An arginine projects from a helix of the target, placing a positive charge beside a patch of leucine, isoleucine and valine side chains. The target is a bacterial RelE/ParE family toxin from a type II toxin-antitoxin system, and the binder is a nanobody. The structures and binding outcomes that follow are all computed predictions, not experimental measurements.

Target sequence: MTIALSPQARQDLRQLYQQIAQDDPEAADRVLARTVEVIGMLASGGVEGREVHLADGRQVRTWPVPPYRIYYRKTAEVFQVVRVYHQARRSIER

Starting nanobody sequence: EVQLVESGGGLVQAGGSLRLSCVASGITISGRILAWYRQPPGNERDWVATIYKSFTVEADSVKGRFTVSRDNAKNTLYLQMNSLEPEDTATYYCWDHPKKIWGQGTLVTVSS

Co-folded model of the target and the binder:
């Protein structure tokens, strides 16, 4: 199974790092690394996030990595990260 | 004692390529979360790429141009940098998440 990040998810990860690092570079390192670790765990199987609908109608699964959430899709061949979104922002779920 | 030693930096023309190495000792890099960061002169450190097992992720600014890999037998992390641009000028650091250890870095200067 291939892990892929959407263009927006890749940008989300860099913005996540940059925003936290302005105040706390060590926290930025930890949150980024933890997010990558959780992506790897979800892609390996054994657990699945809850199903949700995004505001645009897409059906995805979600898993928390506080203060963020991972939104993802999974096929037989590909695990795609759709978004990495801050929980305190206006929800993108329906 | 855990050490990370970066090398391979230098002066290169825009459009050129470099391969950076990070040799680790005191830890085994297999299965660890390892990363490349960079700090441009006079600016804050920025994330470049992370590797975890066989999964790699690169920042949007370097995707398609930079590739991270590792050689477990040599206990070495690599960063292959292609299509270099002047904005890639920075000191590049490798970083081990569990030990929170930085090396001295290796300077990459990209001239136009």
């Amino acid at each position: 199974m291939t892990i892929a990040l959407s263009p927006q998810a890749r940008q989300d990860l860099r913005q996540l790092y940059q925003q936290i690092a302005q105040d706390d570079p060590e926290a930025a390192d930890r949150v980024l690394a933890r997010t990558v670790e959780v992506i790897g765990m979800l892609a390996s199987g054994g657990v699945e996030g809850r199903e949700v609908h995004l505001a645009d109608g897409r059906q995805v699964r979600t898993w928390p990595v506080p203060p963020y959430r991972i939104y993802y899709r999974k096929t037989a061949e590909v695990f795609q990260v759709v978004r990495v979104y801050h929980q305190a922002r206006r929800s993108i779920e329906r | 004692e855990v050490q990370l030693v970066e090398s391979g930096g230098g002066l290169v023309q825009a459009g050129g390529s470099l391969r950076l190495s990070c040799v680790a000792s005191g830890i085994t890099i297999s299965g660890r979360i390892l990363a490349w960061y960079r700090q441009p002169p006079g600016n804050e450190r920025d994330w470049v790429a992370t590797i975890y097992k066989s999964f790699t992720v690169e920042a949007d600014s370097v995707k398609g141009r930079f590739t991270v890999s590792r050689d477990n037998a040599k206990n070495t992390l690599y960063l292959q940098m292609n299509s270099l641009e002047p904005e890639d000028t920075a000191t590049y650091y490798c970083w081990d998440h569990p030990k929170k250890i930085w090396g001295q870095g290796t300077l990459v200067t990209v001239s136009s």

Residues are numbered sequentially along each chain, not by an antibody scheme. The arginine is target R10, and it pairs with E58 in the binder's CDR2. From the same loop, F55 rests against target I3, L5, V36 and I39. The binder's framework contributes W47, which lies on target L13, R14, Y17 and L32, while CDR3 meets target D29, R30 and A33. Each mutant is compared with the parent sequence, meaning the best design up to that point.

The CDR2 mutation E58Y scores far below the parent sequence. The glutamate makes a salt bridge and a backbone hydrogen bond with target R10, whereas the mutant has no reliably modelled pose. A neutral, bulky ring may be a poor substitute beside the arginine.

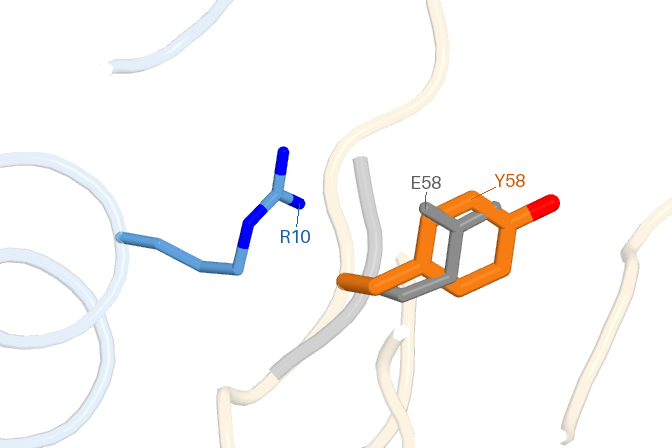
E58Y laid onto the earlier pose near target R10, with the old side chain gray, the new one orange and target residues blue. Dashes in these pictures mark polar contacts in a single prediction; the text follows the consensus of the predictions, so the two can differ.

With V57H, also in CDR2, predicted affinity falls steeply. The valine lies against target L5, and with histidine the calculation finds no convincing complex. A larger, polar ring probably fits this hydrophobic spot badly.

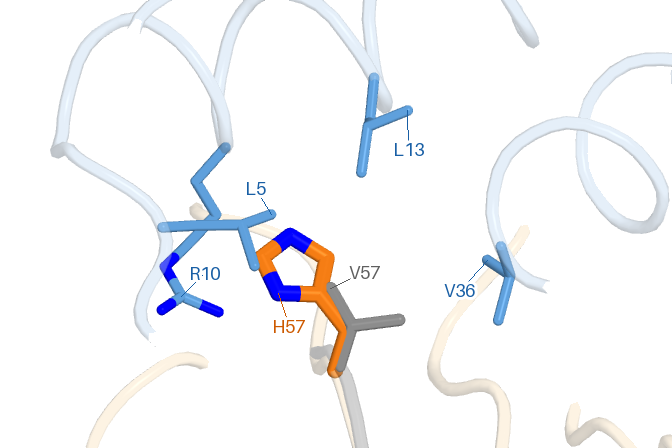
V57H laid onto the earlier pose, with target L5, R10, L13 and V36.

A59G in CDR2 leaves predicted binding unchanged. Removing the methyl group reduces packing on target R14 to a glancing touch, and binder R45 loses its salt bridge to target D29. Neither contact appears essential, and the parent sequence is kept.

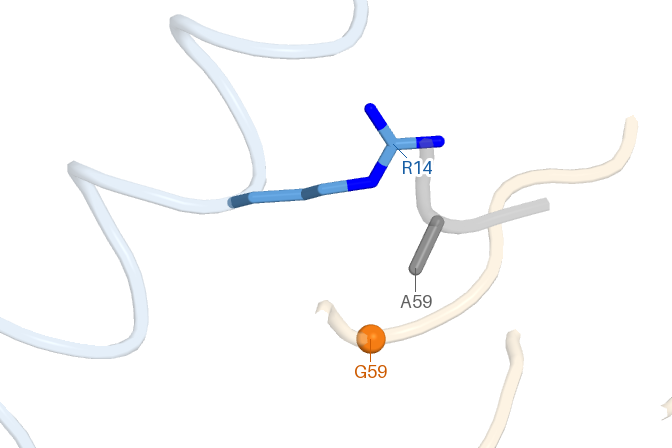
A59G beside target R14.

The CDR1 mutant T28I ranks about level with the parent sequence. Neither side chain has a lasting contact with the target, so the added hydrophobic surface has nothing to cover.

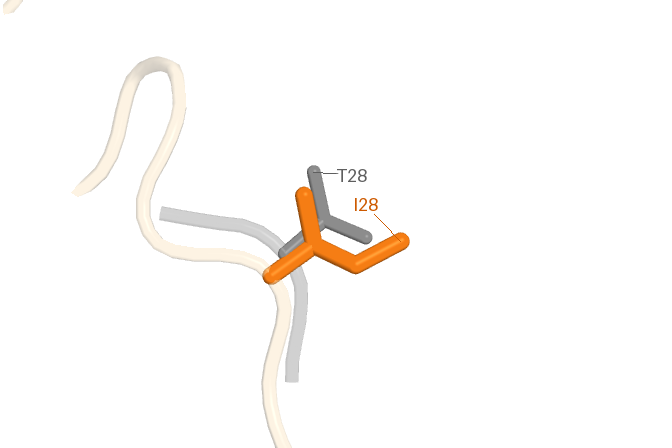
T28I, with no target residue close enough to be drawn.

K53Y makes no appreciable difference to predicted binding. Although it lies in CDR2, this position holds no steady contact in this pose as either lysine or tyrosine, and the lysine stays.

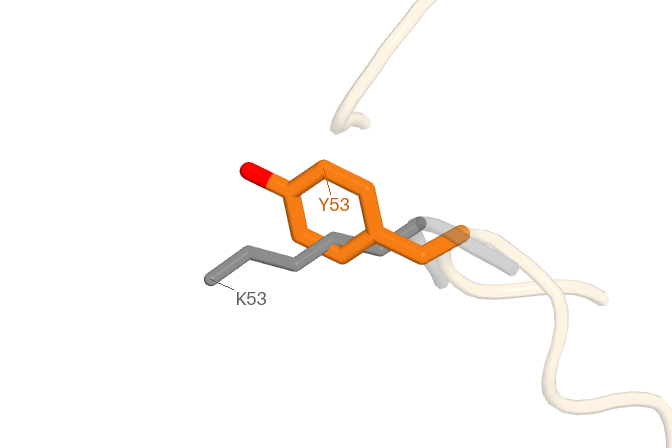
K53Y, with no target residue near enough to show.

The combination of F55Y and E58Q in CDR2 with K100T in CDR3 is strongly disfavored by the calculation. It adds a hydroxyl to the ring in the hydrophobic patch, neutralizes the partner of target R10, and removes a lysine that lies against the like-charged target R30. No dependable pose results, and the loss cannot be assigned to any one mutation.

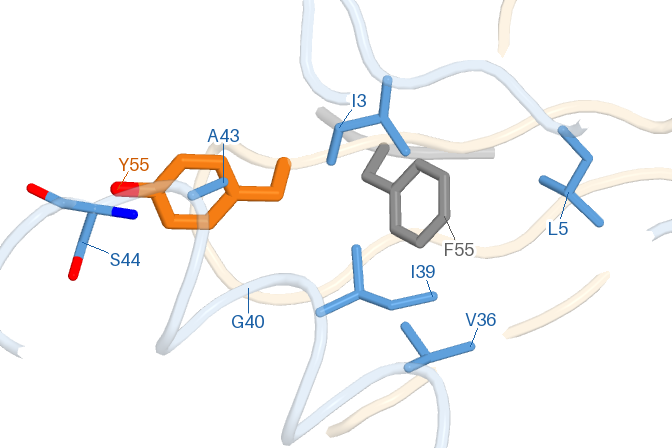
F55Y with target I3, L5, V36, I39, G40, A43 and S44.

Y52H in CDR2 scores above the parent sequence. The tyrosine packs against target V36 and E37, while the smaller histidine only grazes these residues and G40. Meanwhile, binder W95 gains contact with target A33. The smaller ring may let neighboring parts of the binder settle against the helix, although its own contacts do not explain the gain. This mutant becomes the parent sequence.

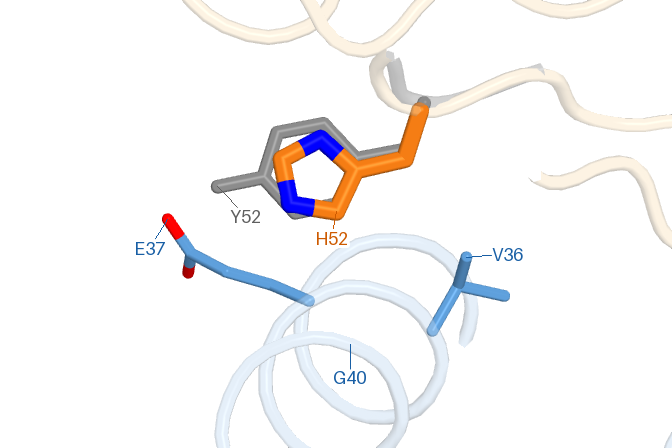
Y52H with target V36, E37 and G40.

For W95Y in CDR3, predicted affinity holds about steady. Tryptophan covers target D29 and A33, and tyrosine keeps only D29. Among other adjustments, binder R45 gains a hydrogen bond to target Y17 and binder W102 leaves D29. Either aromatic seems to serve, and W95 is retained.

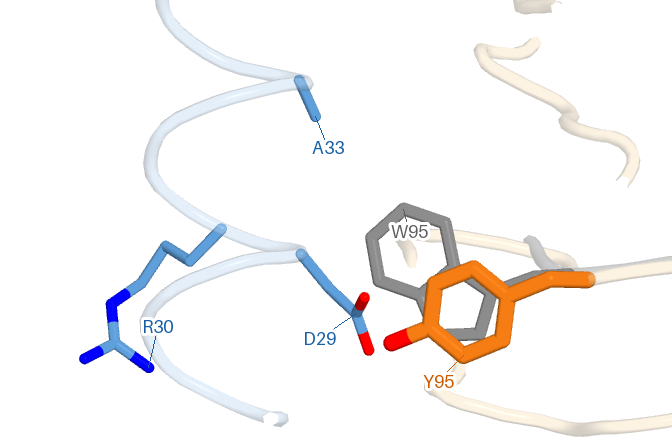
W95Y with target D29, R30 and A33.

A mutant carrying I33V in CDR1 with T50P and F55Y in CDR2 ranks worse. V33 adds target A33 to its contact with E37, and P50 adds target L32 to V36. Y55, however, loses target L5, and the salt bridge from binder E58 to target R10 disappears. The new packing seems not to repay the losses, though the share of each mutation is unknown.

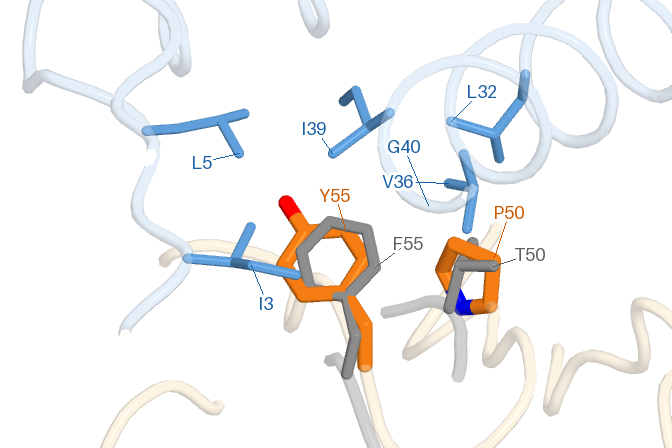
F55Y and T50P with target I3, L5, L32, V36, I39 and G40.

Predicted binding is sharply reduced by F55G. Glycine leaves no side chain to cover target I3, L5, V36 and I39, and the complex cannot be modelled with confidence. Filling this patch is probably central to the interface, and a more flexible loop may add to the cost.

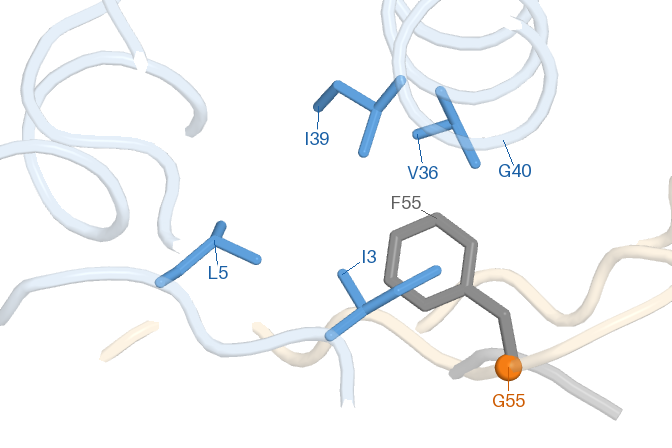
F55G laid onto the earlier pose, with target I3, L5, V36, I39 and G40.

F55V also scores far below the parent sequence. A pose survives, but valine reaches only target I3, giving up L5, V36 and I39, and binder W95 loses target A33. Hydrophobic character alone appears insufficient when the side chain is too short to span the patch.

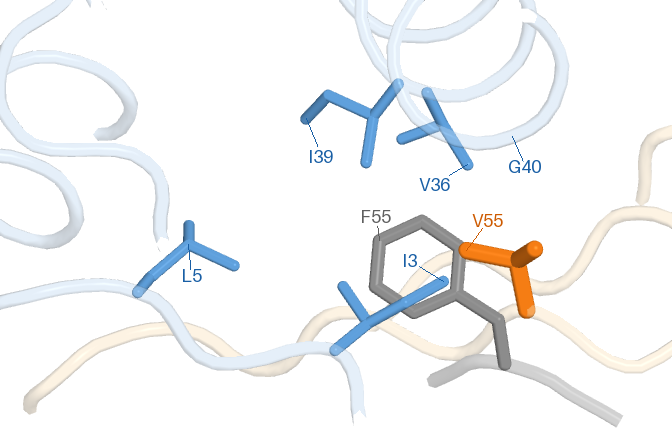
F55V with target I3, L5, V36, I39 and G40.

E58Y, now made alongside H52, again ranks much worse. The glutamate's salt bridge and backbone hydrogen bond to target R10 give way to an unresolved pose, so the result holds in both backgrounds.

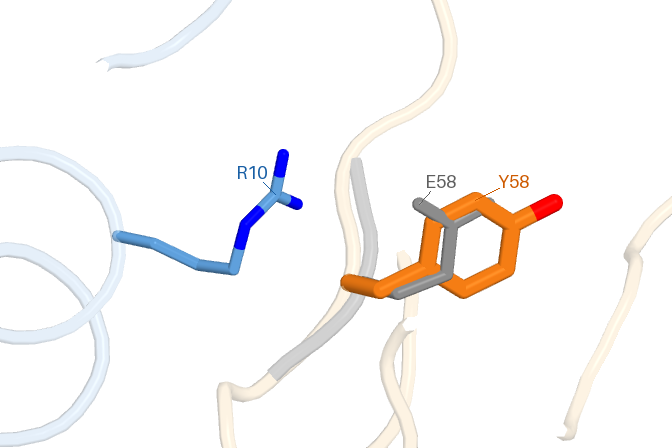
E58Y laid onto the earlier pose, next to target R10.

V57Y causes a large fall in predicted affinity. The ring leaves the valine's partner, target L5, for L13, R14 and L32, and the binder shifts, breaking the salt bridge between its D46 and target R14. As with histidine, the likely difficulty is a ring that does not fit where valine sits.

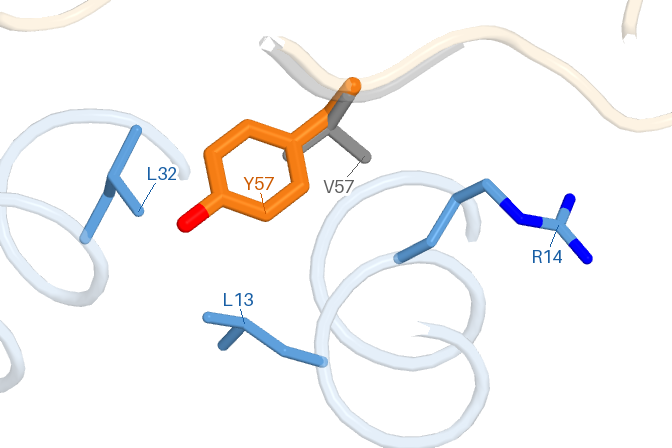
V57Y with target L13, R14 and L32, the old binder laid onto the new pose.

The calculation heavily disfavors H52L. Histidine only brushes target V36, E37 and G40, yet leucine leaves no trustworthy pose. Since tyrosine also supports a complex, a flat ring with a polar group may suit this position better than a branched hydrocarbon.

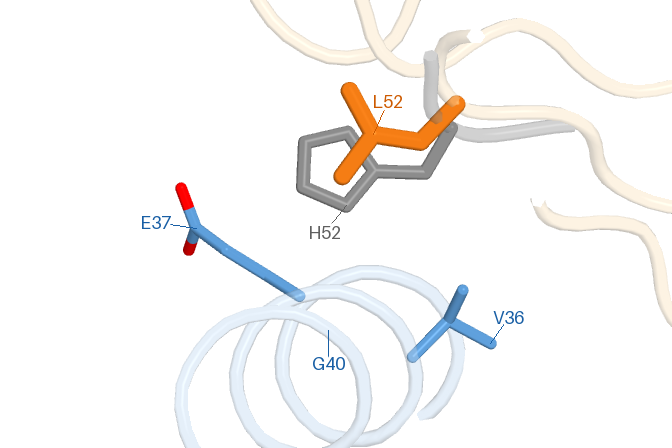
H52L laid onto the earlier pose, with target V36, E37 and G40.

Together, F55L, V57W and E58W rank far worse than the parent sequence. They replace the CDR2 side chains facing the target's hydrophobic patch and R10, and no reliable complex emerges. Crowding by the tryptophans would fit the earlier results with rings at 57 and 58, but this mutant cannot separate the mutations.

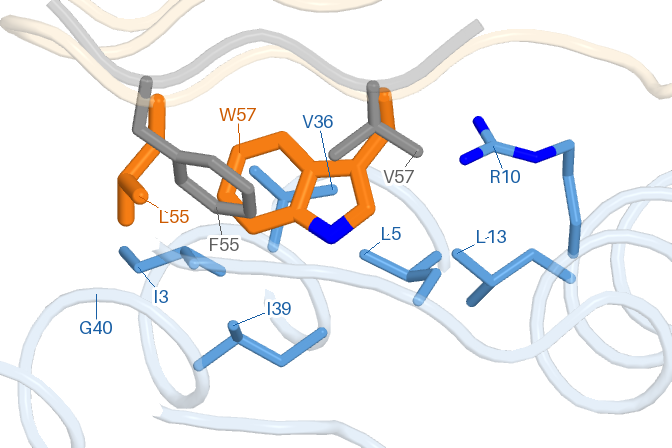
F55L and V57W laid onto the earlier pose, with target I3, L5, R10, L13, V36, I39 and G40.

With F55L alone, predicted binding is improved. Leucine keeps the phenylalanine's contacts with target I3, L5, V36 and I39, but the binder shifts. Its K53 and S54 now hydrogen-bond to the backbone of target G40 and I3, respectively, and T56 forms a backbone hydrogen bond with target R10. Some framework contacts are lost, including the salt bridge from binder D46 to target R14.

Leucine is longer than valine and less bulky than phenylalanine, so it may span the patch while letting CDR2 draw closer. The result also points to the tryptophans as the problem in the preceding mutant. L55 joins H52 in the parent sequence.

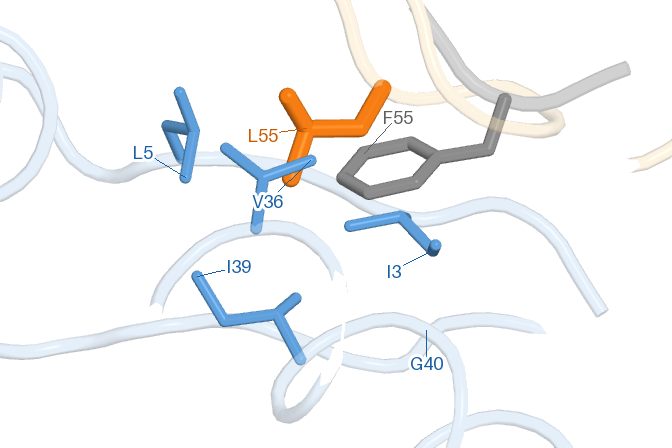
F55L with target I3, L5, V36, I39 and G40.

Predicted affinity rises when V57I in CDR2 is combined with H97Y and K99R in CDR3. In the shifted pose, valine only skims target L5, R10, L13 and R14, whereas isoleucine packs against L5, R10 and L13. Y97 lies on target A33 as histidine did, and position 99 remains without a steady contact. Binder W47, T50 and W95 gain packing on target R14, V36 and A33, respectively.

The extra carbon at 57 is a plausible contributor, but its effect is not isolated. Binder E58 loses its salt bridge to target R10 in this mutant, so that ion pair is apparently dispensable here. All three mutations pass into the parent sequence.

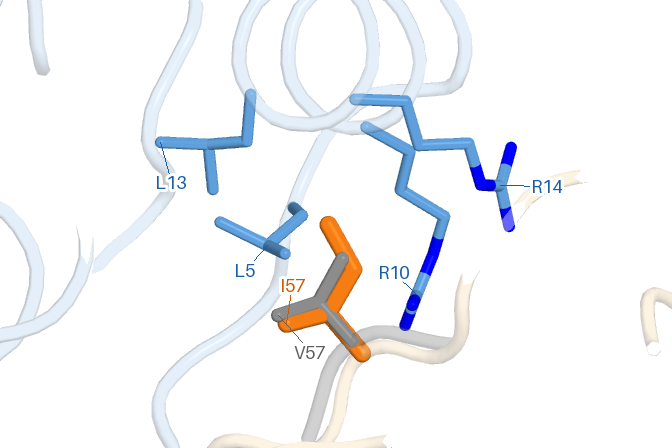
V57I with target L5, R10, L13 and R14.

In this background, T28I scores about the same as the parent sequence. The CDR1 position still has no steady contact with the target, and the threonine remains.

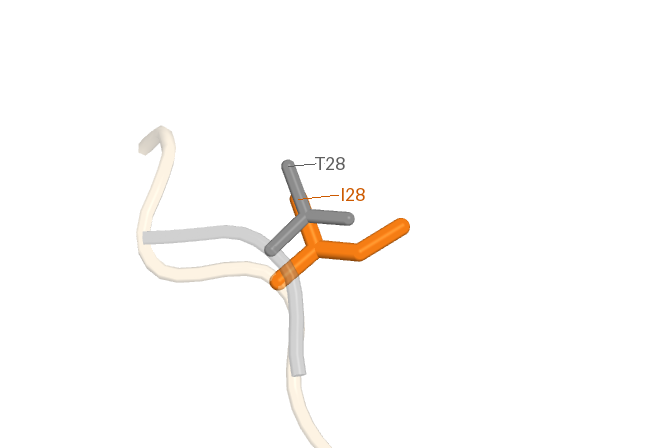
T28I, with no target residue within drawing range.

Y97R in CDR3 ranks far worse. Arginine keeps the contact with target A33, but the pose shifts and binder K53 loses its hydrogen bond to target G40. Binder R45 regains bonds to target Y17 and D29 without making up the deficit. A positive charge near target R30 and R34 may be unwelcome where histidine and tyrosine are accepted.

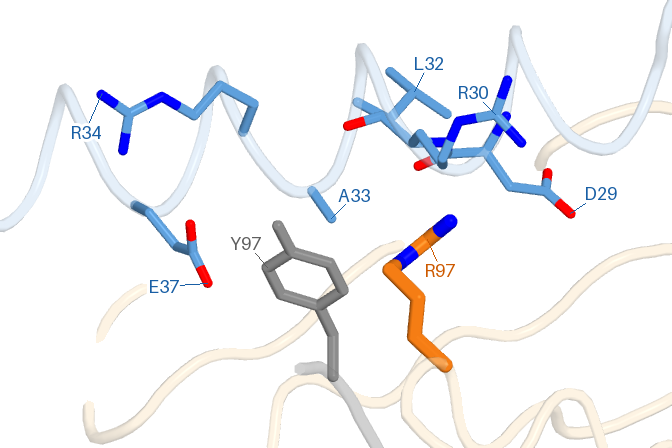
Y97R with target D29, R30, L32, A33, R34 and E37.

The best design carries Y52H, F55L, V57I, H97Y and K99R. It ranks far better than the starting nanobody, and its interface is predicted with confidence.

Final nanobody sequence: EVQLVESGGGLVQAGGSLRLSCVASGITISGRILAWYRQPPGNERDWVATIHKSLTIEADSVKGRFTVSRDNAKNTLYLQMNSLEPEDTATYYCWDYPRKIWGQGTLVTVSS

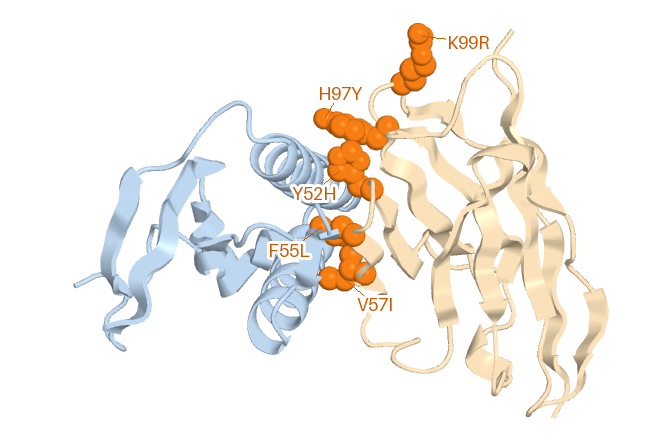
The final complex, with the target pale blue, the binder pale orange and side chains that differ from the start as orange spheres.

The predictions favor a binder whose CDR2 fits closely against the target's hydrophobic patch. Position 55 needs enough nonpolar reach to cover target I3, L5, V36 and I39, with leucine preferred to phenylalanine. Position 57 suits valine or isoleucine beside target L5, and histidine is the best residue tried at 52. Glutamate is favored over tyrosine at 58, although its final link is a backbone hydrogen bond to target R14. Hydrogen bonds from binder K53, S54 and T56 line the patch.

Around this core, the best model places binder W47 on target R14, Y17 and L32, pairs binder D60 with R14, and sets binder Y37 and aromatics at 95 and 97 over target D29 and A33. The calculation disfavors glycine or valine at 55, rings at 57 and 58, leucine at 52 and arginine at 97, and it offers no reward for added hydrophobicity at position 28, away from the interface.